Researcher: The target is a restriction endonuclease PLD domain-containing protein from Oscillatoriales, with this sequence: MSIPALTPATPYVDISLSRVDAQQKSNLNTFFGKGRESKSTGKIIPRDWYEVEIIVDTGTTNNPVYPQGDFTAHTDDGSKFPCRTQGDNYKNLRSKEDLKILGRWIKGKLEQSGALNKFDPVTSQTLQNYGRDYIRLYKLSDSDYYLEF

The starting minibinder is: MEEEEFEKLSIEELYKRMKKGRKAAKKYFKEKEVDEDFENAVFGLYNIFKFTYLDPDYSPSEKKKALLKIIKNLKSLVKENGSDPELFKELFDN

Co-folded model of the target and the binder:
Amino acid sequence: MSIPALTPATPYVDISLSRVDAQQKSNLNTFFGKGRESKSTGKIIPRDWYEVEIIVDTGTTNNPVYPQGDFTAHTDDGSKFPCRTQGDNYKNLRSKEDLKILGRWIKGKLEQSGALNKFDPVTSQTLQNYGRDYIRLYKLSDSDYYLEF
Amino acid sequence: MEEEEFEKLSIEELYKRMKKGRKAAKKYFKEKEVDEDFENAVFGLYNIFKFTYLDPDYSPSEKKKALLKIIKNLKSLVKENGSDPELFKELFDN
Repeated sequence: MSIPALTPATPYVDISLSRVDAQQKSNLNTFFGKGRESKSTGKIIPRDWYEVEIIVDTGTTNNPVYPQGDFTAHTDDGSKFPCRTQGDNYKNLRSKEDLKILGRWIKGKLEQSGALNKFDPVTSQTLQNYGRDYIRLYKLSDSDYYLEF
Repeated sequence: MEEEEFEKLSIEELYKRMKKGRKAAKKYFKEKEVDEDFENAVFGLYNIFKFTYLDPDYSPSEKKKALLKIIKNLKSLVKENGSDPELFKELFDN
């Protein structure tokens, strides 16, 4: 085991999801955004339900614990996947290879708890019913974070 | 319903049918194990349909043309991912 264990002293940063009502077609609600048109067929390609790209507040991106660039996420359900922060001030937090991986973890938890019905928007009421409106990122090392939701 | 029959319907009639179709699809996918990518694409197209219907920036003719294109897309998706006559009927022949 090459990564440090999680302890009460492990530094963390909380990624707020509280602006979800203002982000009805982005962030956790990317599913409701515009699709894109295939150049070859003219068909509309919808966003997948699990596509997520979190938009992080400037105060949070300035926190020295906040990851800048690539890191490995270790989730509270035992999954492990590469993530990155990118864009202006590293404000866009996503799973690295596929936007659906992070979204399956977040929305899967919301669905399993009964707070979110599949294909319904995520709202402030959804997060209140779930009992948490933030994701906690514990810094285990420069390259590995434990994600709690 | 054939494409020509949909073209005769008003935008409001199209929306009513697509709301019924979405409700039927939700019931169908709740009761049946289907490919997740197919299910997500079906509901994605219903969502884009609703978004397009509600968009005030379309002229009436542009809106109807866009809505009919989405319906055609949905028919093709259903045919390519399953030939279940019950689902097709519930979505398009209601």

Modeller: Every structure and binding outcome here comes from a prediction of the interface, not from a measurement.

Researcher: The first round makes the mutation Phe51Arg in the binder's helix 3. What happens?

Modeller: Predicted binding is improved, and this becomes the working design. Phenylalanine rests against target Lys25; arginine keeps that contact and also reaches target Gly33 and Lys34. The wider contact with these loop residues seems to outweigh placing a positive charge near Lys25.

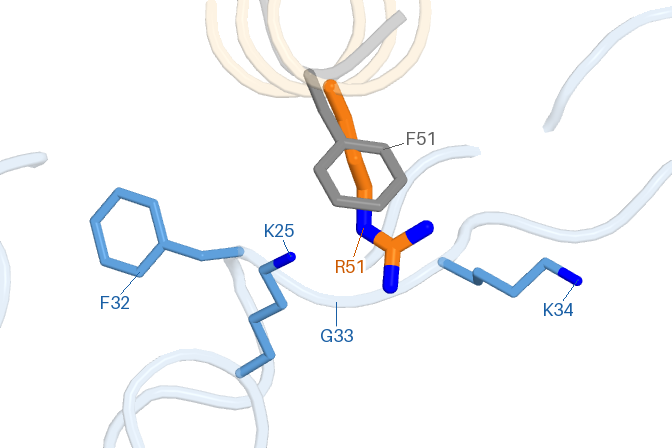
Phe51Arg beside target Lys25, Gly33 and Lys34, with the old side chain gray, the new one orange and target residues blue. Only one of the repeated predictions is pictured each time, with dashes for its possible hydrogen bonds; the text counts only contacts that most of the models share.

Researcher: What about Lys69Tyr, in helix 4?

Modeller: The calculation strongly disfavors it, so lysine stays. Both residues touch target Ile44 and hydrogen-bond to the backbone of target Gly42, but tyrosine replaces the salt bridge to target Glu37 with a hydrogen bond and packing. A flexible, positive side chain may suit this strand surface better than a bulky ring.

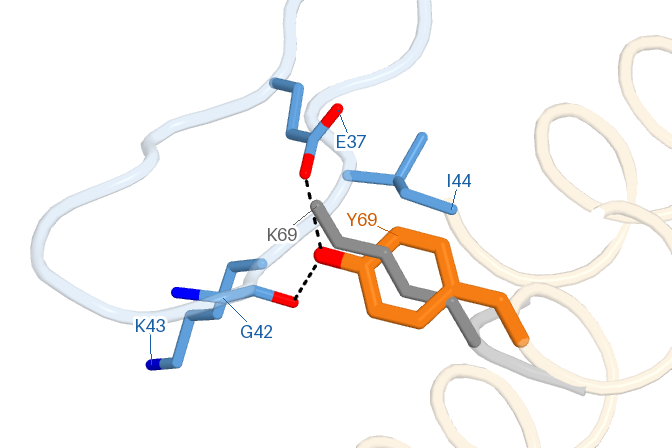
Lys69Tyr with target Glu37, Gly42 and Ile44.

Researcher: And Asp37Leu, in helix 3?

Modeller: Predicted binding is essentially unchanged, and the mutation is not kept. Aspartate sits near the like charge of target Asp48, which leucine only grazes. Removing a repulsion might be expected to help, but this one apparently costs little.

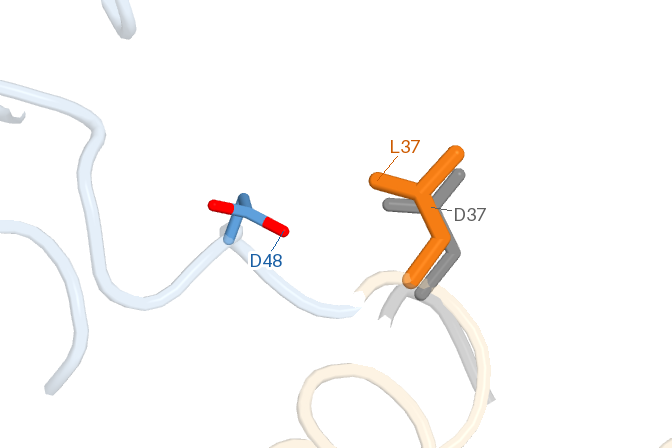
Asp37Leu beside target Asp48.

Researcher: How does Glu80Arg, in helix 4, fare?

Modeller: It greatly reduces predicted binding, so glutamate remains. Glutamate forms a salt bridge with target Lys43, whereas arginine puts a positive charge beside that lysine. Turning attraction into repulsion probably explains the loss.

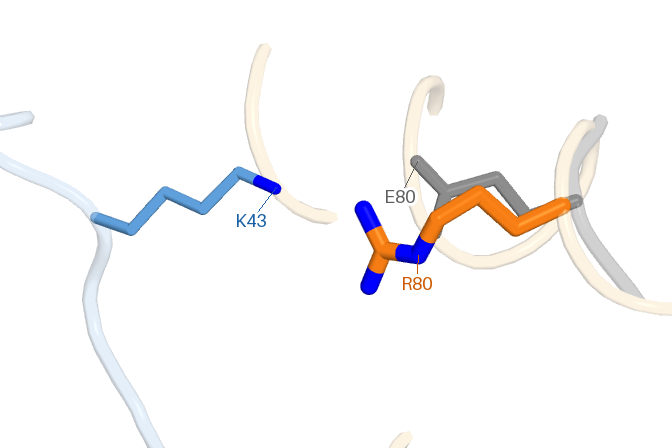
Glu80Arg beside target Lys43.

Researcher: What does Ile48Met do in helix 3?

Modeller: It is disfavored by the calculation and dropped. Methionine keeps isoleucine's contacts with target Ile44 and Pro46 and adds target Gly35. However, binder Asn40 loses its packing against target Asp48, and binder Lys69 its hydrogen bond to target Gly42. The longer side chain may shift how the binder sits.

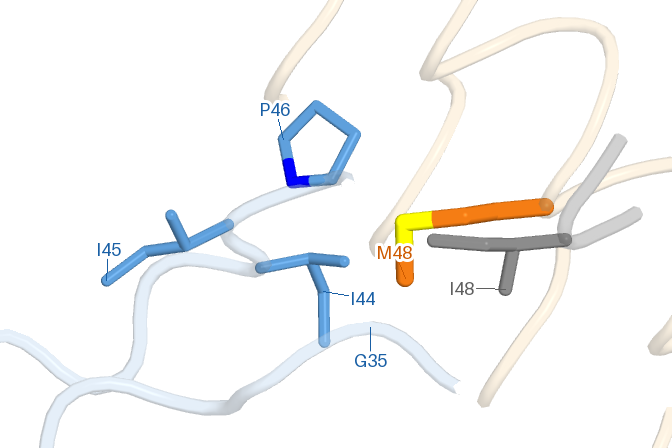
Ile48Met among target Gly35, Ile44 and Pro46.

Researcher: And Phe43Tyr, in the same helix?

Modeller: Predicted binding is reduced, so the working design keeps phenylalanine. Either ring lies against target Phe119, and the contacts don't explain the difference. Perhaps the added hydroxyl is poorly accommodated at a hydrophobic contact.

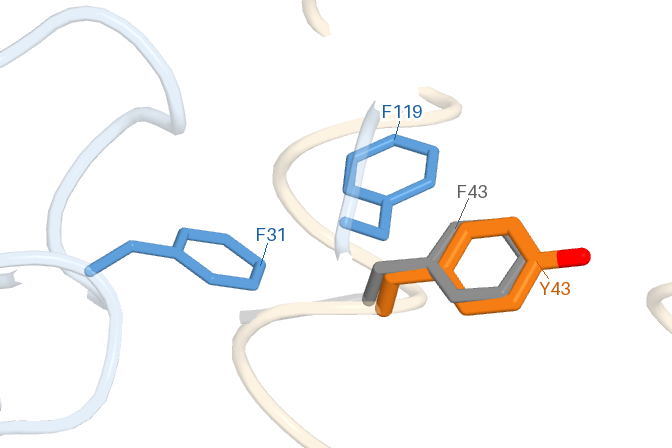
Phe43Tyr with target Phe31 and Phe119.

Researcher: What comes of Asn73Asp, in helix 4?

Modeller: The calculation favors it, and it joins Arg51 in the working design. Like asparagine, aspartate lies against target Lys43 and hydrogen-bonds to the backbone of target Ile44. Its negative charge plausibly complements Lys43, although no new salt bridge appears. The gain comes even though binder Lys69 loses its salt bridge to target Glu37.

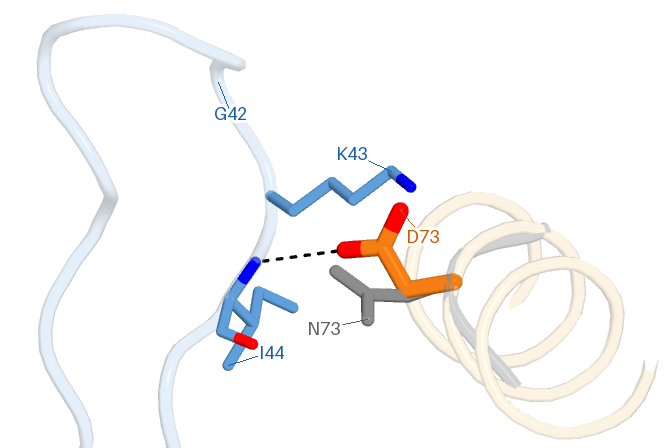
Asn73Asp beside target Lys43 and Ile44.

Researcher: This round combines Ala41Asp and Phe43Met in helix 3 with Pro85Glu in helix 5. What is the result?

Modeller: Together they improve predicted binding, and all three are carried forward. Asp41 settles against target Pro46, which alanine only brushes. Met43 keeps the contact with target Phe119, and position 85 has no lasting target contact before or after.

Nearby, binder Asn40 trades hydrogen bonds with target Asp48 and Lys118 for ones to the backbone of target Arg47 and Trp49, while binder Glu39 loses its salt bridge to Lys118. Helix 3 may sit better against this target loop, but no single mutation can take the credit.

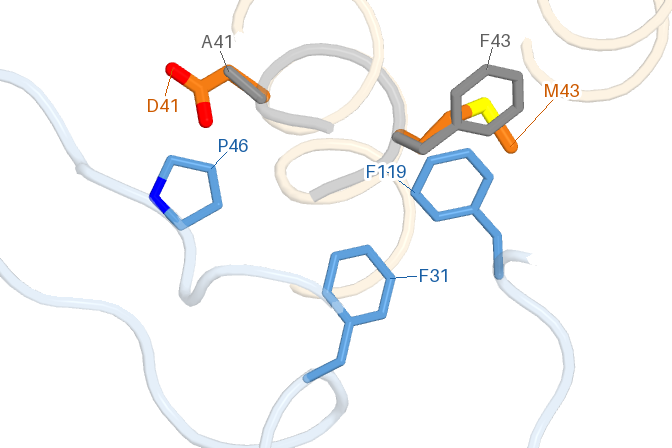
Phe43Met and Ala41Asp with target Phe31, Pro46 and Phe119.

Researcher: What does Lys69Tyr do on this working design?

Modeller: Predicted binding again falls sharply, and lysine is retained. Lysine touches target Ile44 and bonds to the backbone of target Gly42; the tyrosine variant cannot be placed reliably. The salt bridge to target Glu37 is already absent, so losing it is unlikely to be the whole reason tyrosine fares poorly here.

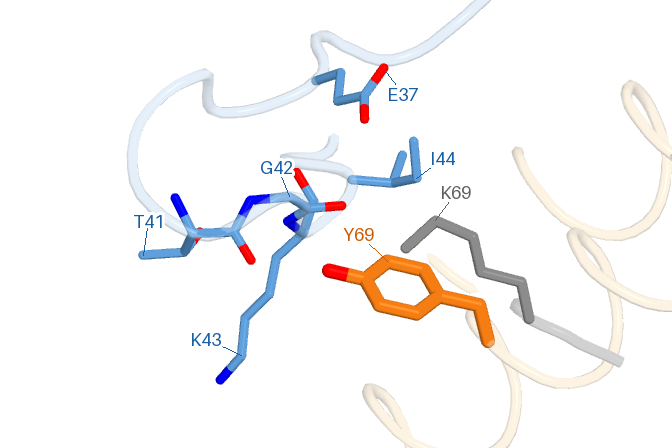
Lys69Tyr with target Glu37, Thr41, Gly42 and Ile44.

Researcher: And Met43Asp, in helix 3?

Modeller: It is heavily disfavored by the calculation and discarded. Methionine leans on target Phe119, while the aspartate variant yields no dependable model of the complex. Taken with the tyrosine result at position 43, this suggests a preference for nonpolar side chains there.

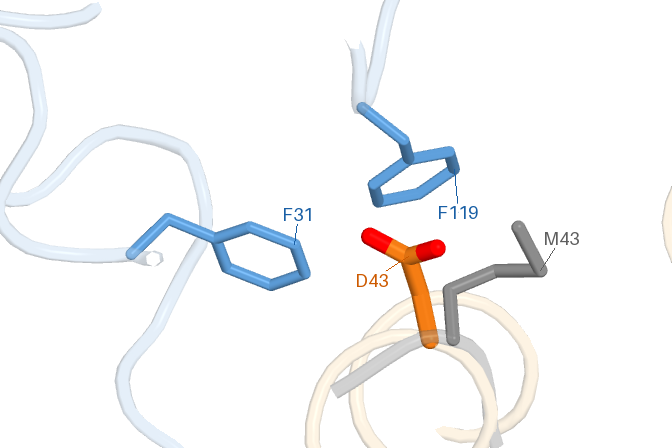
Met43Asp laid onto the earlier design's pose, near target Phe31 and Phe119.

Researcher: How about Ser61Ala, in helix 4?

Modeller: Predicted binding stays about the same, and serine is kept. Neither residue consistently touches the target. Binder Asn47 loses its contact with target Phe31, at no evident cost.

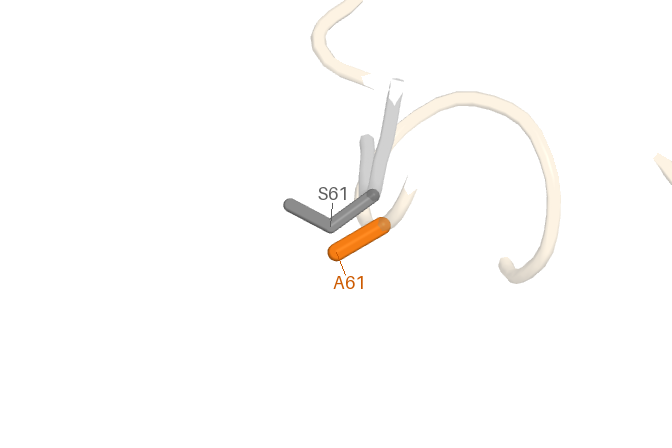
Ser61Ala, with no target residue close enough to draw.

Researcher: And Ser59Thr, in a binder loop?

Modeller: The calculation shows no real preference, so the working design stands. Neither side chain has a stable contact with the target, which probably leaves the extra methyl group nothing to contribute.

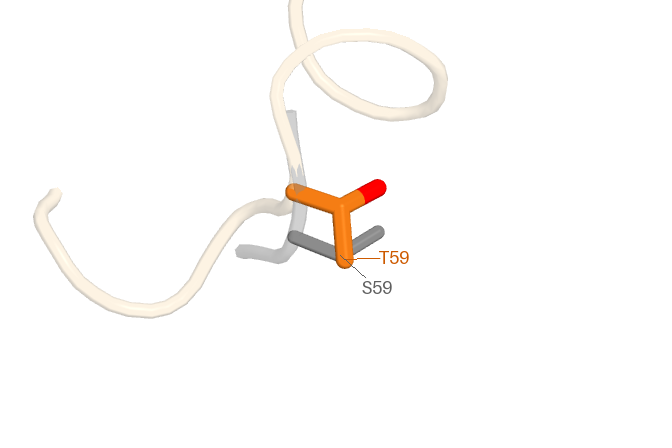
Ser59Thr, with no target residue within drawing range.

Researcher: What happens with Ile70Leu and Lys75Met in helix 4, plus Leu91Ile in helix 5?

Modeller: Predicted binding is greatly reduced, and none is kept. Leu70 touches target Ile44 as isoleucine does, and positions 75 and 91 make no persistent target contact either way.

Elsewhere, binder Glu39 regains its salt bridge to target Lys118, and binder Ile48 reaches target Gly35. Binder Asn40 bonds to target Asp48 again, giving up the backbone of target Arg47 and Trp49. Losing those backbone bonds may matter, but the effect cannot be assigned to one mutation.

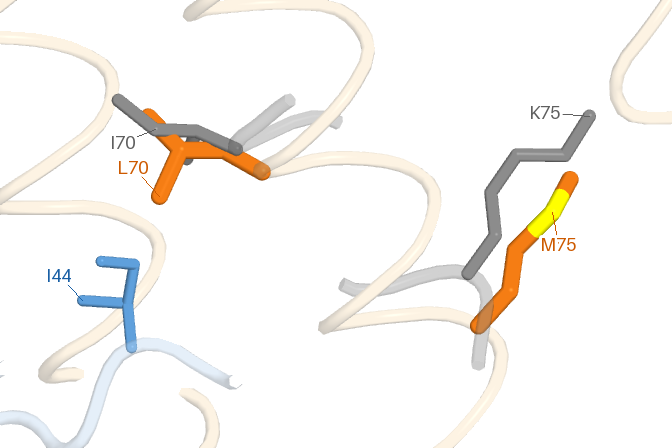
Ile70Leu and Lys75Met with target Ile44.

Researcher: What about Gly44Glu, in helix 3?

Modeller: The calculation disfavors it by a wide margin, so glycine stays. Glycine lightly touches target Phe31 and Pro46, and the variant's placement is too uncertain to give contacts. The helix probably passes too close to the target to fit a long, charged side chain.

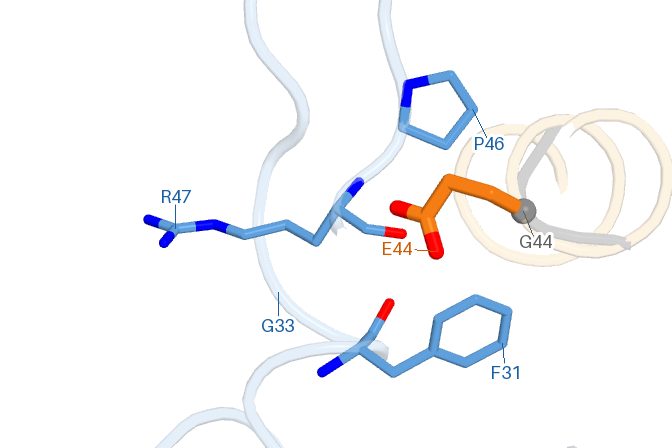
Gly44Glu laid onto the earlier design's pose, near target Phe31, Gly33, Pro46 and Arg47.

Researcher: And Asn40Gln, also in helix 3?

Modeller: Predicted binding is much reduced, and asparagine remains. Glutamine keeps the contact with target Asp48 and the backbone bond to target Trp49, and adds packing against target Trp49 and Phe119. But the backbone bond to target Arg47 disappears, as does binder Asn47's contact with target Phe31. The extra methylene likely spoils the amide's fit to the loop.

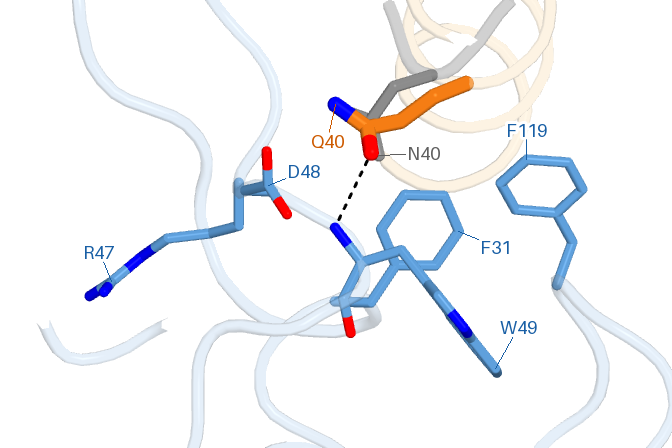
Asn40Gln among target Arg47, Asp48, Trp49 and Phe119.

Researcher: Which design comes out best overall?

Modeller: The one carrying Ala41Asp, Phe43Met, Phe51Arg, Asn73Asp and Pro85Glu. Its predicted binding is far better than the starting design's, and its interface is modelled with confidence. Its sequence is: MEEEEFEKLSIEELYKRMKKGRKAAKKYFKEKEVDEDFENDVMGLYNIFKRTYLDPDYSPSEKKKALLKIIKDLKSLVKENGSDEELFKELFDN

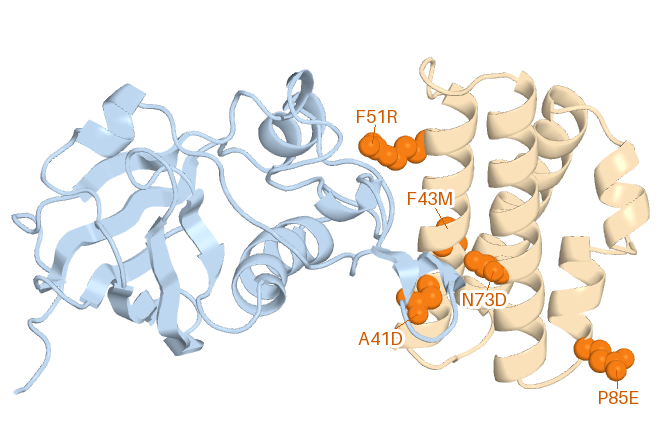
The whole final complex, with the target pale blue, the binder pale orange and side chains that differ from the start as orange spheres.

Researcher: What does this target want from a binder?

Modeller: The predictions favor an interface carried by helices 3 and 4. On helix 3, they favor asparagine at 40 to bond with the backbone of target Arg47 and Trp49, a nonpolar residue at 43 against target Phe119, glycine at 44, and arginine at 51 reaching target Gly33 and Lys34. Binder Leu45, Ile48 and Ile70 cover the hydrophobic patch formed by target Ile44 and Pro46. Binder Asp41 also meets Pro46, though it is favored only as part of a group.

On helix 4, they favor lysine at 69 and acidic residues at 73 and 80 around target Lys43. The final model also has salt bridges from binder Glu36 to target Arg104 and Lys118, and from binder Lys26 to target Asp120, though no round tests them.

The predictions disfavor tyrosine at 69, positive charge at 80, polar groups at 43, and the longer side chains tried at 40, 44 and 48. Extra contacts alone are a poor guide, since Gln40 and Met48 each add packing, yet their designs lose backbone hydrogen bonding and are predicted to bind less well.